# Side-chain changes in an antibody Fv designed against ribosomal protein uL24

Target, bacterial large ribosomal subunit protein uL24: MKKIKIKKDDQVLVIAGKDKGKKGNVIRVITSKNQAVVEGVNISTRHIKARPGVSQTGIVKGESPIHISNLLLVDPETGKSGRAYKKKLEDGSKVRMVKSGRR

Starting Fv, with VH and VL each numbered sequentially: VH: EVQLVESGGGLVQPGGSLRLSCAASGFTFKGYTIDWVRQAPGKGLEWVADVLPGYILTIYNQRFKGRFTLSVDRSKNTLYLQMNSLRAEDTAVYYCARDTSTSNALEYWGQGTLVTVSS VL: DIQMTQSPSSLSASVGDRVTITCKASQDVDDDLAWYQQKPGKAPKLLIYSDGKLHTGVPSRFSGSGSGTDFTLTISSLQPEDFATYYCQQVYDDSGTFGQGTKVEIK

This is the structural model for those sequences.
Amino acid sequence: MKKIKIKKDDQVLVIAGKDKGKKGNVIRVITSKNQAVVEGVNISTRHIKARPGVSQTGIVKGESPIHISNLLLVDPETGKSGRAYKKKLEDGSKVRMVKSGRR
Amino acid sequence: EVQLVESGGGLVQPGGSLRLSCAASGFTFKGYTIDWVRQAPGKGLEWVADVLPGYILTIYNQRFKGRFTLSVDRSKNTLYLQMNSLRAEDTAVYYCARDTSTSNALEYWGQGTLVTVSS
Amino acid sequence: DIQMTQSPSSLSASVGDRVTITCKASQDVDDDLAWYQQKPGKAPKLLIYSDGKLHTGVPSRFSGSGSGTDFTLTISSLQPEDFATYYCQQVYDDSGTFGQGTKVEIK
């Protein structure tokens, strides 16, 4: 189903919301929810309440998940952002490339 | 230097509960996932759940949802796997493992702790 | 869940042989595949991940190739310490599915 996706350690650009314009590295992708945790993005403070099976409670600050539709892949070679695609090499292997927009 | 040490395994009756621990050292939690993977005697590896410990963000194999709960004590650098309503098919060695910095491949593994569910 | 099927389930080989193990995914997993070695009574060890990247300390006789649905682990010259069970794992989606394993035995 999904041909190209954002992966752990990718650099991404936030294109909407309060963090628009920020870049950061992907820490974790949550494929079941189409979300990612991105370093420095969507920082929030949560109060984790005691409940059965929870051994840590209190206040936690850090990056919350953001939907991948708010993110564009940043090409590590060029620094440009855009839609990712795969290019098939002659040996049969594939590499991820970024097709930058006109901007 | 990176170490993961599982504990808390043992013999438990069907329907019982057990809490496994994974003590982590030699790395900072942020940026890594830590997984529980199990292996029944003579069988292959089966993914159970993972957590991003910096945010107590957990993802479960749906086969275990509702019975297994993963939690983190960041002050002790320790993860817990609470297993409830245990069944004979839950008999396995349970490993905790940490991914690489660039992939979800599991780079460091603990030695495992055996859980036996038997009458 | 993405199904991972390894071939063969077991094989017998002699020291010095070239050994090839395949792993097939039920859908495209990009290059998000890992290979592990496991000896009896021990935890698995990571050998190869991503597009054939060799994990630190793994001998160069191990190599991984493939992308999409078909992947291969190759041991170019089998050594006595390589007799073990080998697993592939897709790390493409949250389910993180493992193959059923391939046991490499001494002939």

All structures and outcomes reported here came from computational prediction, not from measurements of binding.

## 1. VH p.Ile56Thr + VL p.Asp94Asn

Predicted binding was greatly reduced relative to the starting design. VH Ile56 had rested against target Ile48 and Gln56, while VL Asp94 had formed a salt bridge with target Arg28 and hydrogen bonds with target Thr31 and Ser32. The mutant could not be placed reliably on the target. Loss of either nonpolar surface or negative charge may have been responsible.

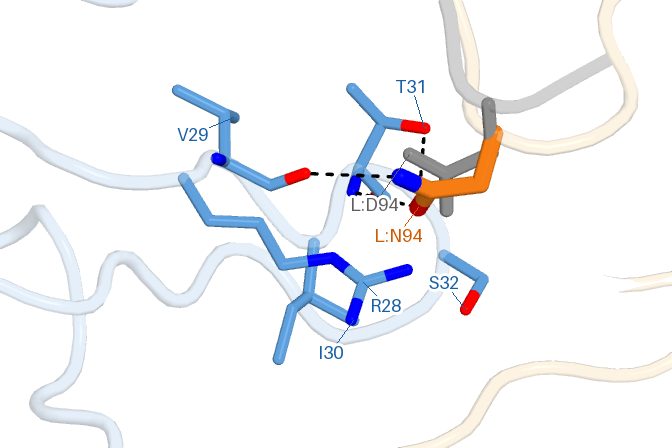
VL p.Asp94Asn is shown with the old side chain in gray, the new one in orange and target Arg28 to Ser32 in blue. These views use one predicted model apiece and draw its polar contacts as dashes; the text goes by what most predictions agree on, which may be fewer bonds.

## 2. VH p.Asp99Glu

This change left predicted binding essentially unchanged and was not kept. The longer glutamate preserved the salt bridge from CDR-H3 to target Lys8, suggesting that either acid suited the site. Elsewhere, VH Leu52 and Leu57 gained contacts with target Arg28, while VL Asp94 lost its salt bridge to that residue.

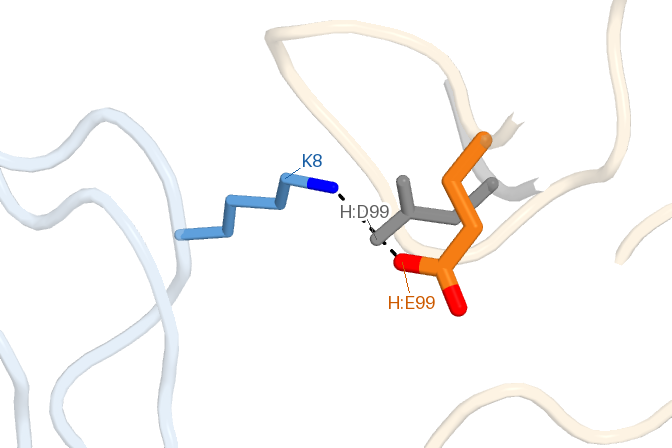
VH p.Asp99Glu is shown beside target Lys8.

## 3. VH p.Ser103Asp + VL p.Tyr92Asp

The mutant was predicted to bind far worse. VH Ser103 had only grazed target Lys8, whereas VL Tyr92 had lain against target Lys5 and hydrogen-bonded to it through the backbone. Acids near lysines might seem favorable, but no dependable complex emerged to show what either aspartate did.

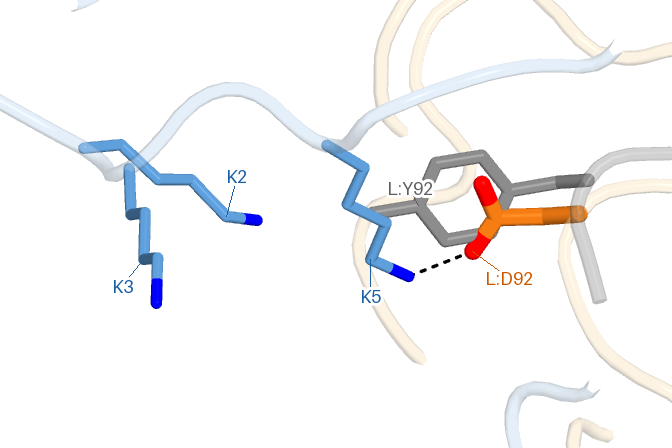
VL p.Tyr92Asp is shown with target Lys2, Lys3 and Lys5.

## 4. VH p.Tyr55Gly + VH p.Ile59Ala

Predicted binding was much weaker. In CDR-H2, VH Tyr55 had covered target Gly62 and Glu63 and made a backbone hydrogen bond to target Arg46, while VH Ile59 had met target Ile30. Both changes removed side-chain bulk, a plausible cost, although the mutant's placement was too uncertain to interpret.

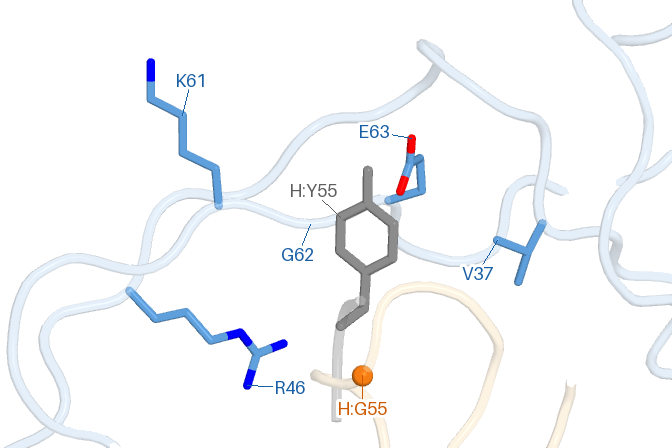
VH p.Tyr55Gly is shown with target Arg46, Gly62 and Glu63.

## 5. VH p.Asn104Asp

The change was predicted to weaken binding. VH Asn104 had made marginal contact with target Lys8 and Arg28, and the aspartate only brushed the lysine. VH Tyr55 lost its hydrogen bond to target Arg46, and VL Asp94 its salt bridge to target Arg28. That bridge had also disappeared without penalty in mutant 2, so its loss alone was an unlikely explanation.

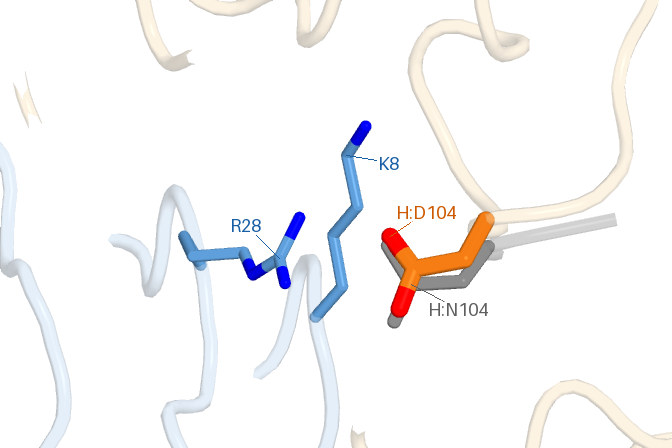
VH p.Asn104Asp is shown with target Lys8 and Arg28.

## 6. VH p.Tyr55His + VL p.Asp94His

Predicted binding was reduced. VH His55 retained the tyrosine's contacts and added a hydrogen bond to target Glu63. VL His94, however, merely skimmed the surface, giving up the aspartate's salt bridge and its hydrogen bonds to target Thr31 and Ser32. Loss of this network was the likelier cause, though the changes were not tested separately.

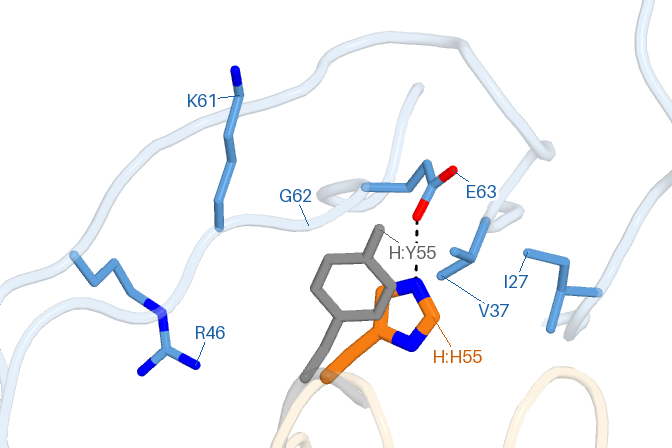
VH p.Tyr55His is shown with target Arg46, Gly62 and Glu63.

## 7. VH p.Tyr55Gly + VL p.Val91Asp

Predicted binding stayed about the same, and neither change was kept. VH Gly55 lost the tyrosine's contacts, and neither residue at VL position 91 engaged the target consistently. New contacts from VH Leu52, Pro53 and Leu57 to target Arg28, Ile27 and Val37, respectively, may have compensated. Tolerance of glycine here pointed to VH p.Ile59Ala, or the combination, as the problem in mutant 4.

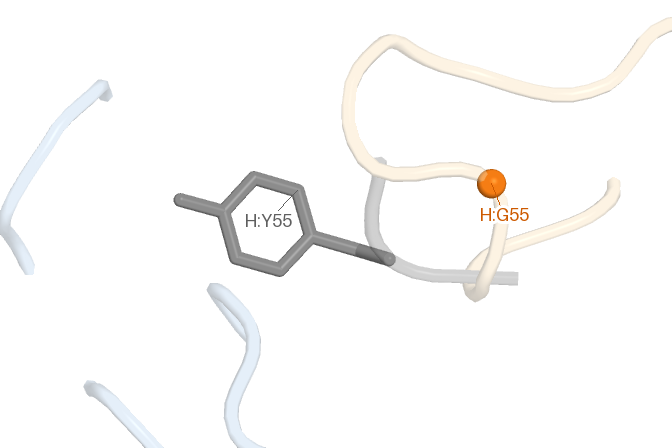
VH p.Tyr55Gly is shown with the old binder superposed on the new pose and no target residue near enough to draw.

## 8. VL p.Asp28Tyr + VL p.Asp32Tyr

This mutant was predicted to bind worse. VL Tyr28 reached target Lys3, where the aspartate had made no lasting contact. VL Tyr32 still lay against target Lys7 but could not reproduce the salt bridge, and VL Asp30 also lost its bridge to that lysine. VL Tyr92 and Asp94 lost polar contacts too. Aromatic contact apparently did not make up for charge pairing in CDR-L1.

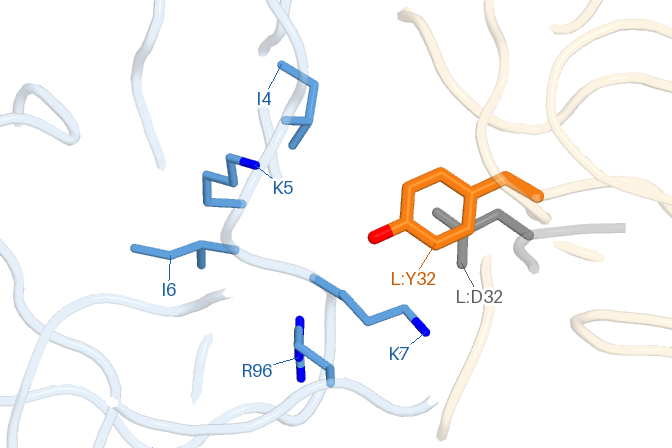
VL p.Asp32Tyr is shown with target Ile4 to Lys7 and Arg96.

## 9. VL p.Asp30Gly + VL p.Asp32Asn

Predicted binding was sharply reduced, leaving the starting Fv as the best design so far. Both aspartates had formed salt bridges with target Lys7, and VL Asp30 also with target Lys86. The mutant gave no trustworthy binding arrangement, consistent with these lysines needing acidic partners.

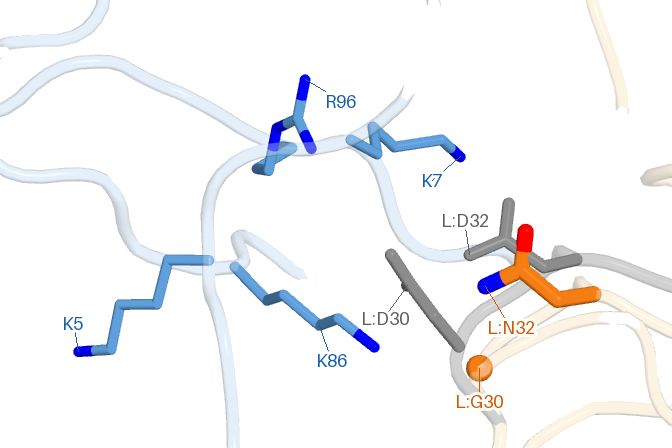
VL p.Asp30Gly + VL p.Asp32Asn is shown with target Lys5, Lys7, Lys86 and Arg96.

## 10. VH p.Ser101Lys

Predicted binding was improved, and the mutant became the best design so far. Serine and lysine both made only slight contact with target Lys8 and Asp9, and VL Asp32 lost its close fit against target Lys7, so the contacts did not explain the gain. Attraction between the new positive charge and target Asp9 was one possibility.

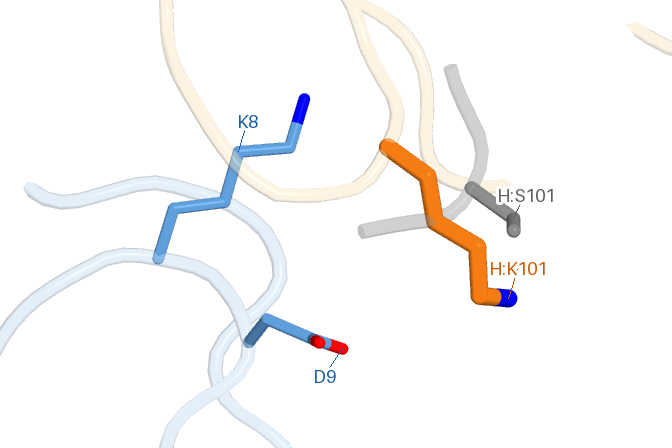
VH p.Ser101Lys is shown with target Lys8 and Asp9.

## 11. VL p.Tyr92Pro + VL p.Asp93Glu

The pair was predicted to weaken binding greatly and was discarded. In the best design so far, VL Tyr92 had lightly touched target Thr31, and VL Asp93 had sat against it. The mutant's position could not be established. Proline restricts the backbone and may have distorted CDR-L3, but an effect of the glutamate could not be excluded.

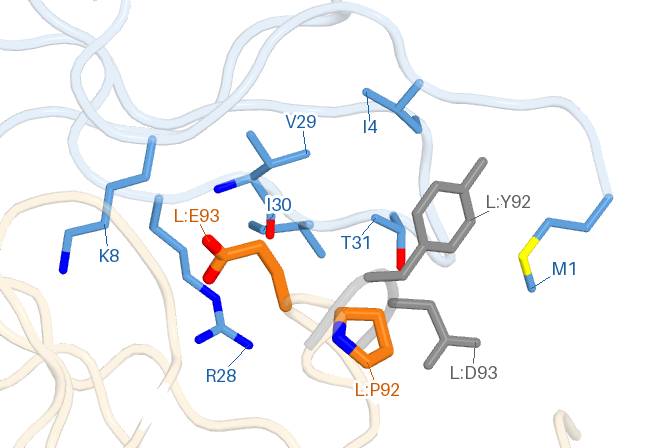
VL p.Tyr92Pro + VL p.Asp93Glu is overlaid on the earlier design's pose, with target residues including Arg28 to Thr31.

## 12. VH p.Lys30Arg + VH p.Gly31Leu

Predicted binding was stronger, and both changes were carried forward. VH Lys30 had leaned against target Glu39, whereas arginine formed salt bridges with both target Glu39 and Glu63. VH Leu31 gave up the glycine's backbone hydrogen bond to target Lys8 and only grazed target Ile27 and Glu39. The broad guanidinium group spanning two acids offered the simplest explanation, although its contribution was not isolated.

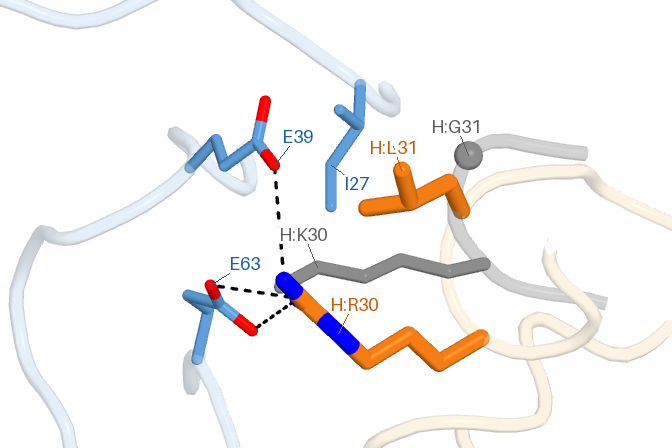
VH p.Lys30Arg + VH p.Gly31Leu is shown with target Ile27, Glu39 and Glu63.

## 13. VH p.Ser103Asp

The mutant was predicted to bind far worse, so serine was retained. Aspartate turned a marginal contact with target Lys8 into a backbone hydrogen bond, while VH Ile56 lost contact with target Val60 and VH Val72 lost a hydrogen bond to target Ser55. These modest shifts did not explain so large a penalty. The result suggested that this change alone could have accounted for mutant 3.

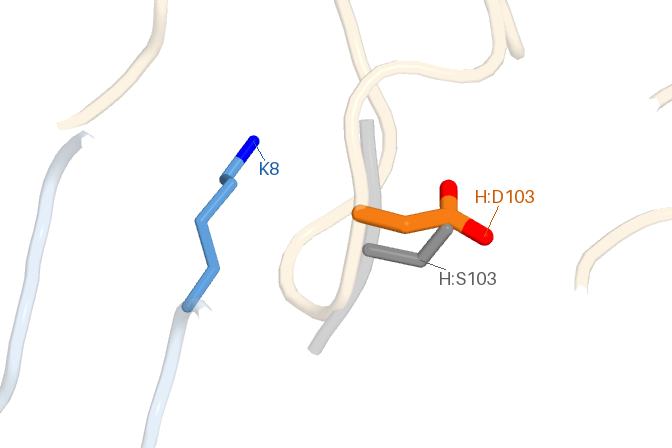
VH p.Ser103Asp is shown beside target Lys8.

## 14. VH p.Leu31Trp

Predicted binding was effectively unchanged, and leucine stayed. Tryptophan fitted more closely against target Glu39 and restored the backbone hydrogen bond to target Lys8, while VH Tyr55 lost contact with target Glu63. The site appeared to accommodate a large ring without net benefit.

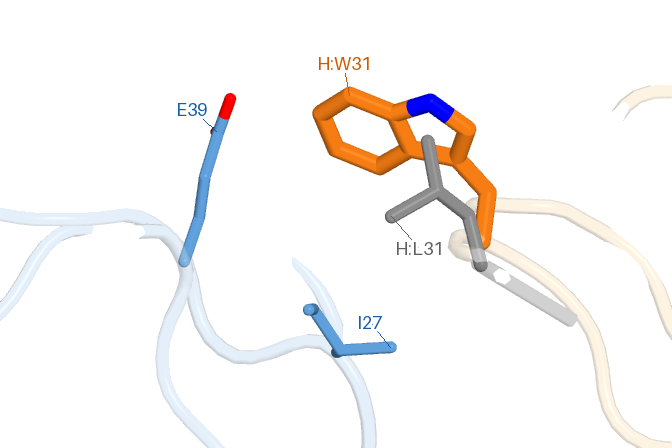
VH p.Leu31Trp is shown with target Ile27 and Glu39.

## 15. VH p.Leu57Val + VH p.Asp99Glu

Together, these changes were predicted to strengthen binding, and both were kept. VH Val57 preserved the backbone hydrogen bond to target Arg28 and the contact with target Pro65, and VH Glu99 preserved the salt bridge to target Lys8. VH Ser103 gained a backbone hydrogen bond to that lysine, while VH Ser71 and Val72 lost hydrogen bonds to target Gly53 and Ser55. Glutamate alone had been neutral in mutant 2, so the gain may have come from valine, the pairing or the altered background.

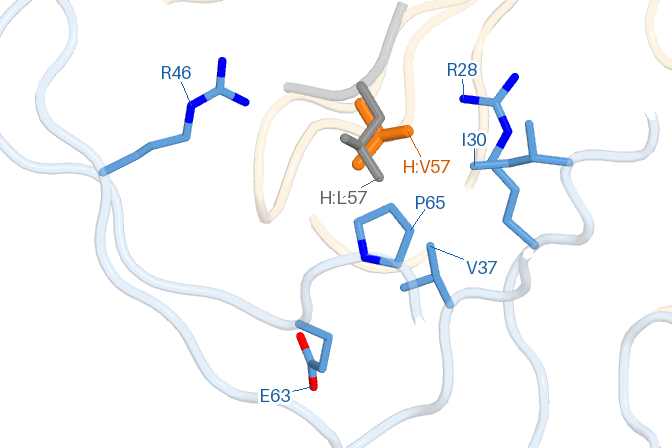
VH p.Leu57Val is shown with target Arg28, Ile30, Val37 and Pro65.

## Final design and the target's preferences

The best design overall carried VH p.Lys30Arg + p.Gly31Leu + p.Leu57Val + p.Asp99Glu + p.Ser101Lys, with VL unaltered. It was predicted to bind far better than the starting Fv, and its interface was modelled with confidence.

Final sequence: VH: EVQLVESGGGLVQPGGSLRLSCAASGFTFRLYTIDWVRQAPGKGLEWVADVLPGYIVTIYNQRFKGRFTLSVDRSKNTLYLQMNSLRAEDTAVYYCARETKTSNALEYWGQGTLVTVSS VL: DIQMTQSPSSLSASVGDRVTITCKASQDVDDDLAWYQQKPGKAPKLLIYSDGKLHTGVPSRFSGSGSGTDFTLTISSLQPEDFATYYCQQVYDDSGTFGQGTKVEIK

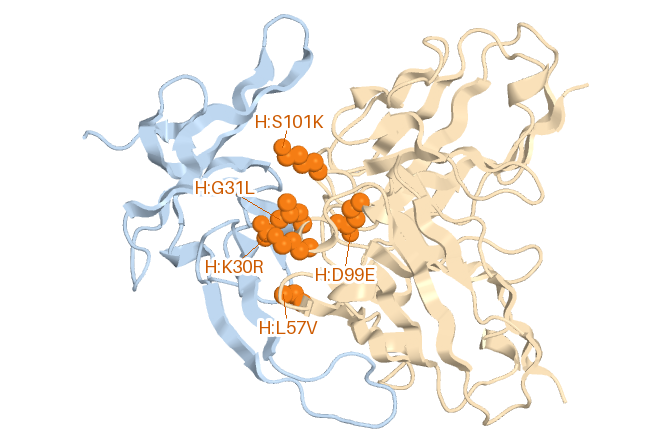
The final complex is shown with the target in pale blue, the binder in pale orange and the changed side chains as orange spheres.

The predictions favored precisely placed charges. Acids at VL positions 30 to 32 paired with target Lys7, an acid at VH 99 with target Lys8, and VH Asp50, which was never varied, with target Arg28. Basic residues suited the acidic patches: VH Arg30 bridged target Glu39 and Glu63, and VH Lys101 paired with target Asp9 in the final model.

They also favored keeping VL Asp94 for hydrogen bonds to target Thr31 and Ser32, and aliphatic residues at VH 52, 56, 57 and 59 against target Ile27, Ile30, Val37, Val60 and Pro65. VH 31 appeared tolerant of size, as did VH 55 in one combination.

The predictions argued against adding acids at VH 103 or 104, despite the nearby target Lys8. On the evidence of paired changes, they also disfavored neutralizing the CDR-L1 acids, shortening VH Ile59 and replacing VL residues 92 to 94.